User: The target is a Syntrophomonadaceae bacterium protein containing a REase AHJR-like domain.
Target sequence: MTGFVYYTILCRMIKKYQSQGYEIVTGKHPDYPDDIDHLLHSYRPDLVAHRNGSYLICDVETVETIDMNETIKHWELISNSKYSLDVALPINCYEHARSVAQKHQIQVLNWWKVLI
Starting nanobody, numbered sequentially: QVQLVESGGGSVQAGGSLRLSCAASGNTSNIIMMGWFRQGPGKEREGVASISTDGRFKYYTDSVKGRFTISQDNAKNTIYLQMNSLKPEDTAMYFCAGVEDTPDNEYQYSLKIYWGRGTQVTVSS

Predicted complex (target, then binder):
């Protein structure tokens, strides 16, 4: 269940970002941010979107991952960086995730809520 | 609007192979993900394998990696699960699932899951 939900949300976010004119970049892409591996302590986001020099890092969460210490650590690292953080997750996790972000003073640019 | 029909289930001995098919019909143009789930006796339904219709992603649960292969034929709106090296613990009702991407608002998406009725797989020792 977790993998199915995770990849379904990921596919939907890729479709959304592409519709907004973003390009999804990989580690070998010329526009992949040079400092991202250092900034995130070797954590590699599955979804980095690029448009005209602007980057978004989208973190896709599920009910199983939202309370993990690694999730909060990654949100803190991104929110304190020059990159913007989006979060996509099942809607039943949203209120809890928003509360966690507020508690840790994490700035999320967009919350993408998915009803499944 | 979308119907999923599984086929290919049956009984085999351990070490054997089966190939499951799931044909989607109806208004399938907005299906973005399809996959296989299974439910054994007294167990909860678990995900087995998934494939995105655009071809970007395949996923397998750990217990089937290297033994099961998911594939698709988009011209036929069909996915397949090739199951090799079957074990008694693979015995389950196997369900096809499909996810329809519905029109969104700006920050909230509704994704509808369709389920097939299932096909039984039984692996004897």
């Amino acid at each position: 269940m977790t993998g199915f939900v995770y990849y379904t949300i990921l596919c939907r976010m890729i479709k959304k970002y592409q519709s907004q004119g973003y390009e999804i970049v990989t580690g070998k892409h010329p526009d992949y941010p040079d400092d991202i591996d250092h900034l995130l302590h070797s954590y590699r986001p599955d979804l980095v979107a690029h448009r005209n020099g602007s980057y978004l890092i989208c973190d896709v969460e599920t009910v199983e991952t939202i309370d993990m210490n690694e999730t909060i650590k990654h949100w803190e690292l991104i929110s304190n960086s020059k990159y913007s953080l989006d979060v996509a997750l099942p809607i039943n996790c949203y209120e809890h995730a928003r509360s966690v972000a507020q508690k840790h003073q994490i700035q999320v640019l967009n919350w993408w809520k998915v009803l499944i | 609007q979308v119907q999923l029909v599984e086929s290919g289930g049956g009984s085999v001995q351990a070490g054997g192979s089966l190939r499951l098919s799931c044909a989607a019909s109806g208004n399938t143009s907005n299906i973005i993900m399809m996959g296989w789930f299974r439910q054994g006796p007294g167990k909860e339904r678990e995900g087995v394998a998934s494939i995105s219709t655009d071809g970007r992603f395949k996923y397998y649960t750990d217990s089937v990696k290297g033994r099961f292969t998911i594939s698709q034929d988009n011209a036929k709106n069909t996915i397949y699960l090739q199951m090799n090296s079957l074990k008694p613990e693979d015995t389950a009702m196997y369900f096809c699932a499909g996810v329809e991407d519905t029109p969104d608002n700006e920050y909230q998406y509704s994704l509808k899951i369709y389920w097939g009725r299932g096909t039984q797989v039984t692996v004897s020792s």
Where is the site?

Advisor: It mainly spans the target's helix from G3 to Q18 and its strand from N110 to L115, followed by I116. All structures and outcomes here come from prediction, not measurement, and real binding may differ.

User: Binder G35 in CDR1 grazes target F4, while D101 in CDR3 forms salt bridges with target R12 and K15. How does G35->F/D101->E change affinity?

Advisor: Predicted affinity falls sharply. F35 meets target F4 and Y7, but binder M33 loses F4, and E101 bridges only to R12. Crowding or the lost charge pair could be responsible.

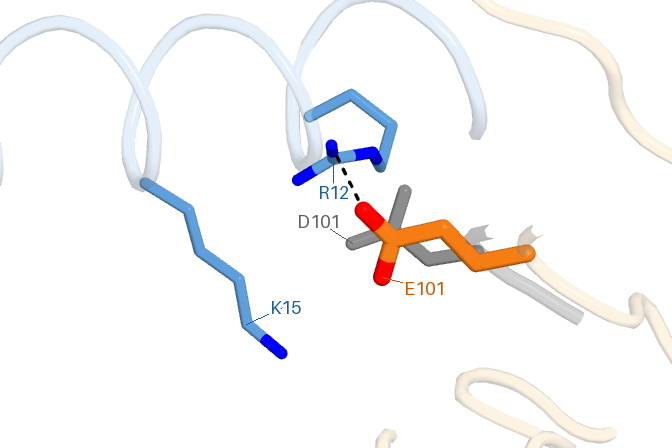
D101->E beside target R12 and K15, with the old side chain gray, the new orange and target residues blue. Here and below, any dashes link polar atoms that lie close in one sampled model; some don't hold up in repeat predictions, and the text doesn't count them.

User: Binder M33 in CDR1 rests on target F4 and Y7. Does M33->F, together with D101->E, improve binding?

Advisor: No, predicted binding is much worse. F33 adds target C11, but binder I32 and D104 lose R12. E101 again misses K15, making it a suspect, though it is never tested alone.

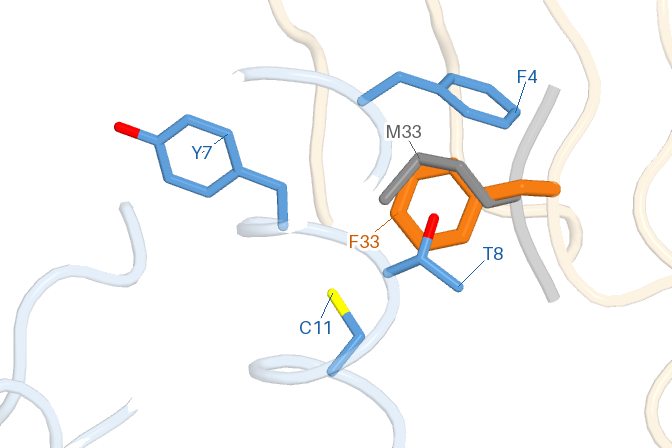
M33->F with target F4, Y7, T8 and C11.

User: Binder I113 in CDR3 contacts target I116. Would I113->V make a poorer binder?

Advisor: No, it is predicted to be about as good. Valine still reaches I116, so the extra carbon seems dispensable. The start remains the running best.

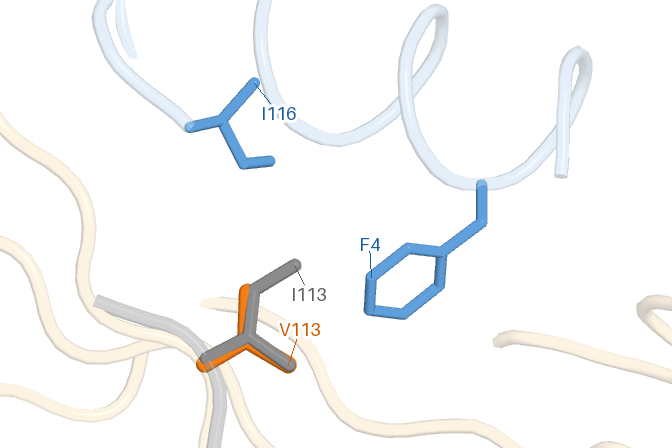
I113->V with target F4 and I116.

User: Binder I32 in CDR1 touches target R12. Y109 in CDR3 lies against target R12, K16 and W112, with backbone hydrogen bonds to K113 and L115. Would I32->N/Y109->N hold more firmly?

Advisor: No, far less firmly in the prediction. The candidate has no reliable placement, so its contacts are unknown. Small polar side chains may remove needed hydrophobic packing.

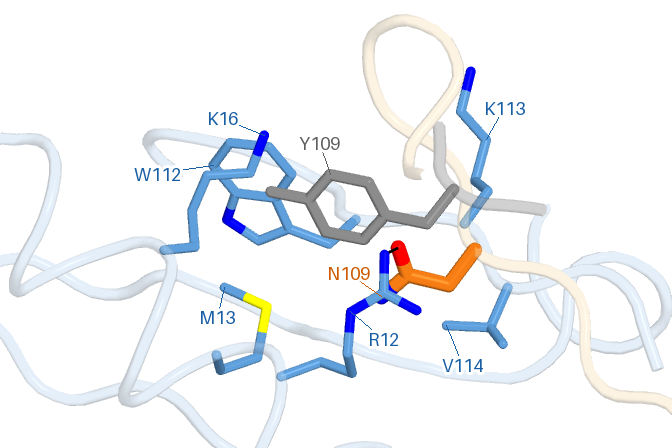
Y109->N with target R12, K16, W112 and neighbors.

User: Binder F57 in CDR2 covers target Y7, L10, C11 and I14. Would F57->L, with Y109->I beside the target strand, be an upgrade?

Advisor: Yes, a predicted upgrade, and the new running best. L57 keeps target Y7 and C11, trading L10 and I14 for H29 and P30. I109 retains the backbone bonds and exchanges K16 for V114. Isoleucine's preference for strands may help, but the credit cannot be divided.

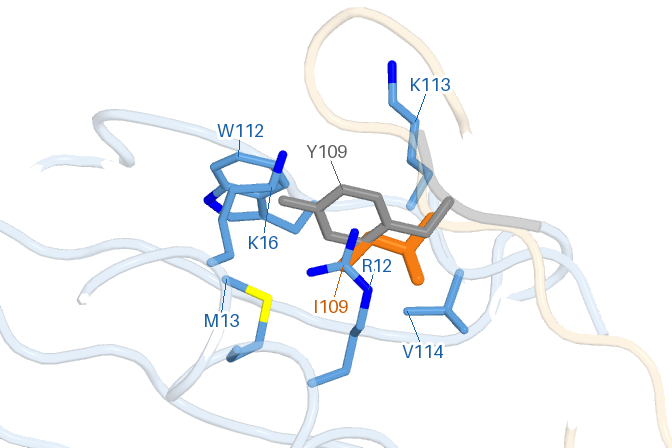
Y109->I with target R12, W112, V114 and neighbors.

User: In CDR3, S110 skims target L115, while L111 contacts target V114 and I116 and bonds to L115's backbone. How does S110->Y/L111->I change affinity?

Advisor: It probably lowers it, by prediction. Y110 settles against L115, and I111 adds target T8 while keeping leucine's contacts. These gains leave the decline unexplained.

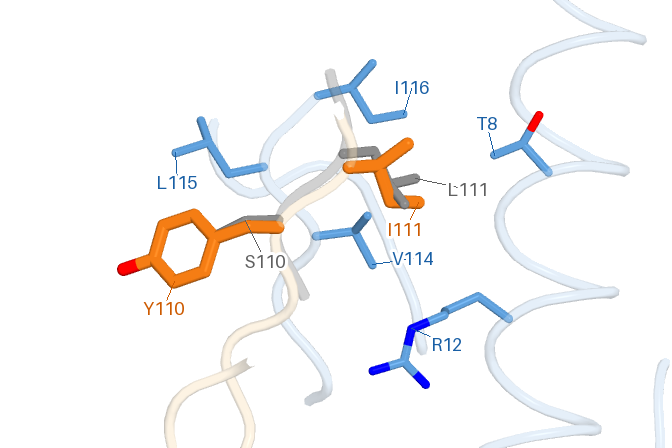
L111->I/S110->Y with target T8, R12, V114, L115 and I116.

User: Does S110->Y improve binding when paired with I113->R, which replaces the isoleucine against target I116?

Advisor: Yes, predicted binding improves, and both replacements join the running best. Y110 again covers target L115, while R113 only brushes M1, V5 and I116. Binder V99 gains target I116, and Q108 regains K113. Since both candidates carry Y110, L111->I looks the likelier problem in the previous one.

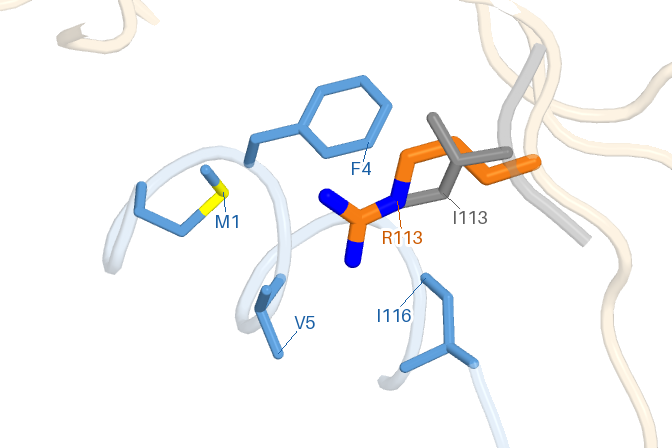
I113->R with target M1, F4, V5 and I116.

User: Binder Y107 in CDR3 lies on target N110 and W112, hydrogen bonding to N110 and to K113's backbone. Would Y107->I, with G35->P near target F4, make a poorer binder?

Advisor: Yes, a much poorer one is predicted. I107 keeps W112 and the backbone bond but loses N110. P35 presses on F4, which binder M33 and S50 lose. The missing tyrosine hydroxyl could matter, as could proline distorting the binder's strand.

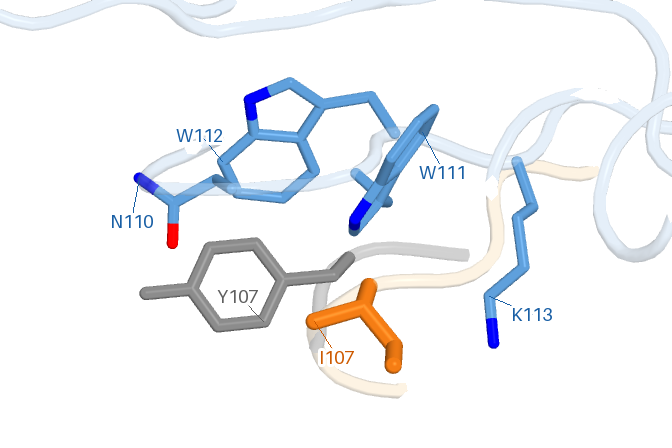
Y107->I with target N110, W111, W112 and K113.

User: Binder R56 in CDR2 now just grazes target Q18. Would R56->I hold more firmly?

Advisor: No, the predicted hold is about the same. I56 makes no lasting target contact, suggesting this position contributes little. R56 stays.

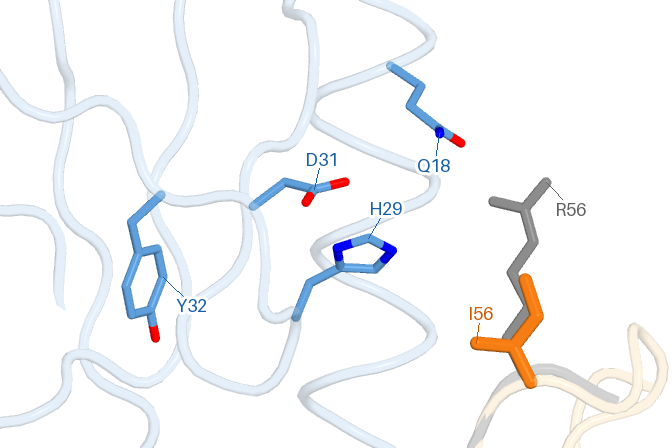
R56->I with target Q18, H29, D31 and Y32.

User: Binder D104 in CDR3 forms salt bridges with target R12 and K16. Would D104->F be an upgrade alongside Y107->N, at the contact with target N110 and W112?

Advisor: No, a predicted downgrade. Uncharged F104 has no stable partner, and N107 loses N110 while keeping W112 and the backbone bond. Either loss could explain it.

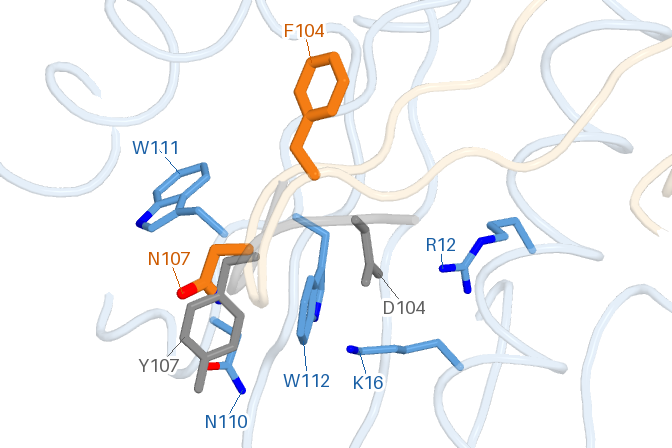
Y107->N/D104->F with target R12, K16, N110, W111 and W112.

User: Binder P103 in CDR3 has no consistent target contact. How does P103->G change affinity?

Advisor: Predicted affinity rises, making this the running best. G103 hardly reaches target R12, but binder D101 gains a salt bridge with K15, D104 packs against K16, and Q108 meets L115. Glycine's backbone freedom probably lets its neighbors settle.

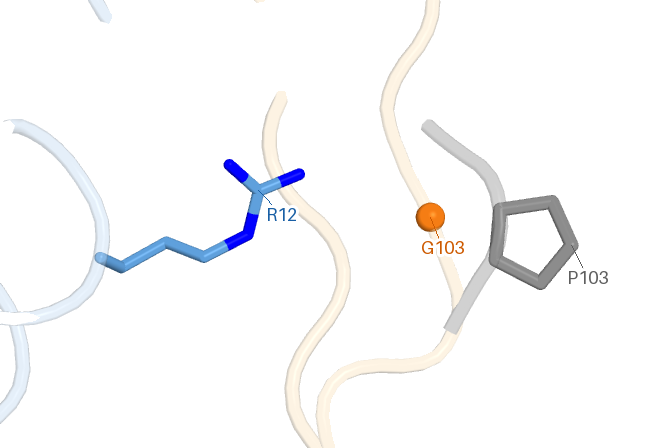
P103->G near target R12.

User: With binder D104 pairing with target R12 and K16, and Y110 covering L115, does D104->S/Y110->W improve binding?

Advisor: No, predicted binding worsens. W110 still covers L115, but S104 offers hydrogen bonds in place of salt bridges, and binder D101 loses its bridge to K15. This basic patch probably prefers a negative charge, though tryptophan may share the blame.

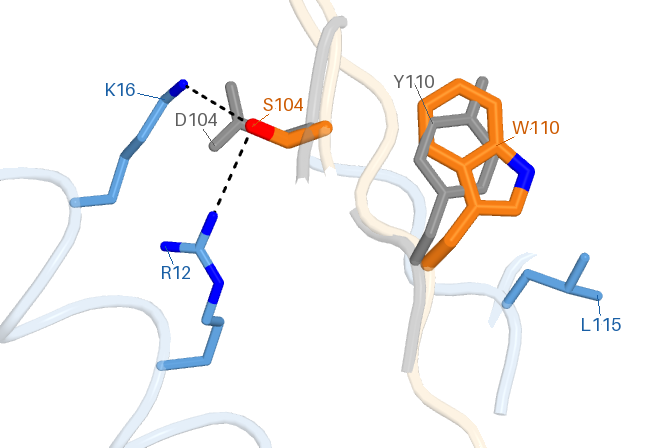
D104->S/Y110->W with target R12, K16 and L115.

User: Binder I32 touches target R12, and V99 in CDR3 sits against target F4, T8 and I116. Would I32->E/V99->L make a poorer binder?

Advisor: Yes, far poorer in the prediction. E32 leaves R12, touching T8 and forming a salt bridge with K15. L99 trades I116 for V5. Binder M33, L57 and Y59 also lose helix contacts, suggesting a disturbed fit that the new charge pair cannot offset.

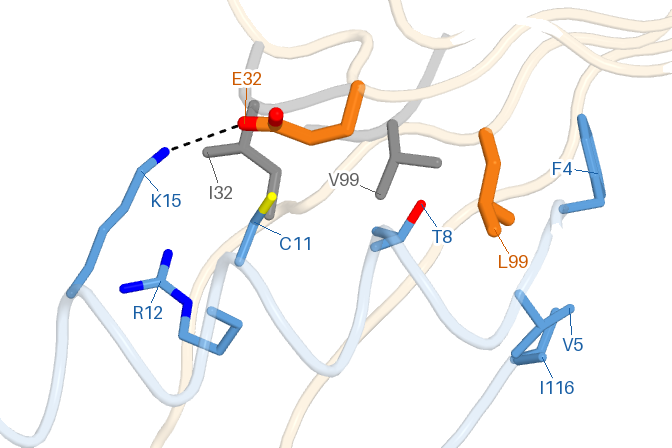
V99->L/I32->E with target F4, T8, R12, K15, I116 and neighbors.

User: Binder I109 contacts target R12, W112 and V114. Would I109->V hold more firmly?

Advisor: No, about as firmly, by prediction. V109 loses W112 but retains R12, V114 and the backbone bonds, which apparently suffice. I109 stays.

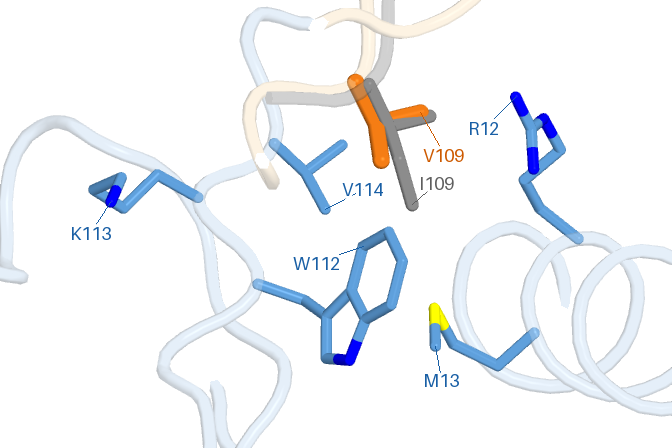
I109->V with target R12, W112, V114 and neighbors.

User: Binder G103 lightly brushes target R12. Would G103->N be an upgrade?

Advisor: No, a predicted downgrade. N103 finds no steady partner, binder D104 stops packing against K16, and Q108 loses L115. Like proline, asparagine may restrict a loop shape that glycine allows.

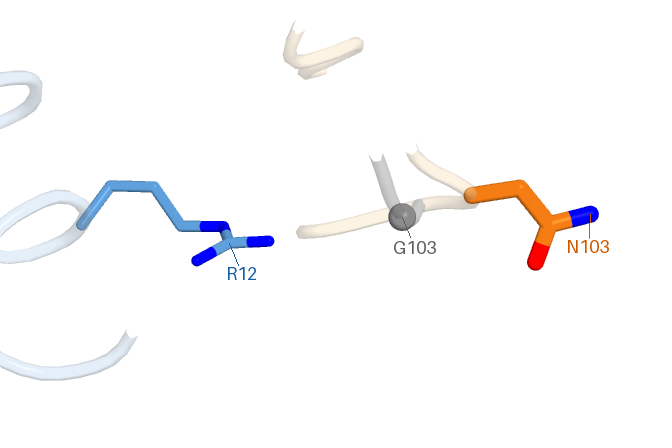
G103->N near target R12.

User: Which design is best overall?

Advisor: The one carrying F57->L/P103->G/Y109->I/S110->Y/I113->R. It is predicted to bind far better than the start, with a confidently modelled interface.
Final sequence: QVQLVESGGGSVQAGGSLRLSCAASGNTSNIIMMGWFRQGPGKEREGVASISTDGRLKYYTDSVKGRFTISQDNAKNTIYLQMNSLKPEDTAMYFCAGVEDTGDNEYQIYLKRYWGRGTQVTVSS

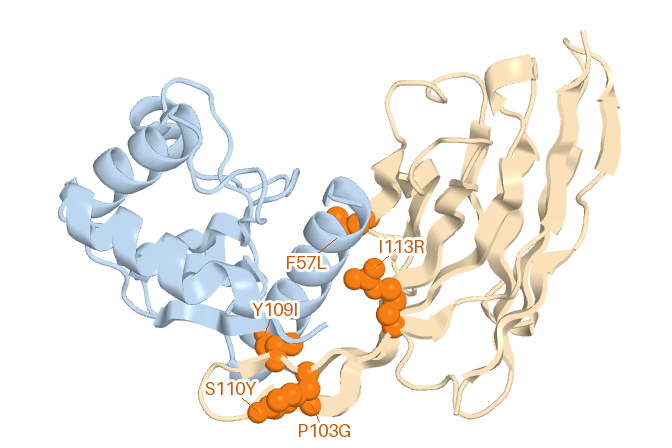
The final complex, with the target pale blue, the binder pale orange and changed side chains as orange spheres.

User: What does this target want from a binder?

Advisor: The predictions favor hydrophobic packing on the target helix around F4, Y7 and C11, supplied by binder M33, F37, L57, Y59 and V99. Along the target strand, they favor backbone pairing through binder positions 107, 109 and 111, with tyrosine at 107, isoleucine or valine at 109, leucine at 111, and probably tyrosine at 110. Binder aspartates at 101 and 104 suit the target's basic R12, K15 and K16, helped by glycine at 103. Binder positions 56 and 113 appear tolerant.

The predictions discourage larger residues at binder 33, 35 and 99, polar ones at 32 and 109, lengthening D101 and neutralizing D104, although all of these warnings rest on paired replacements.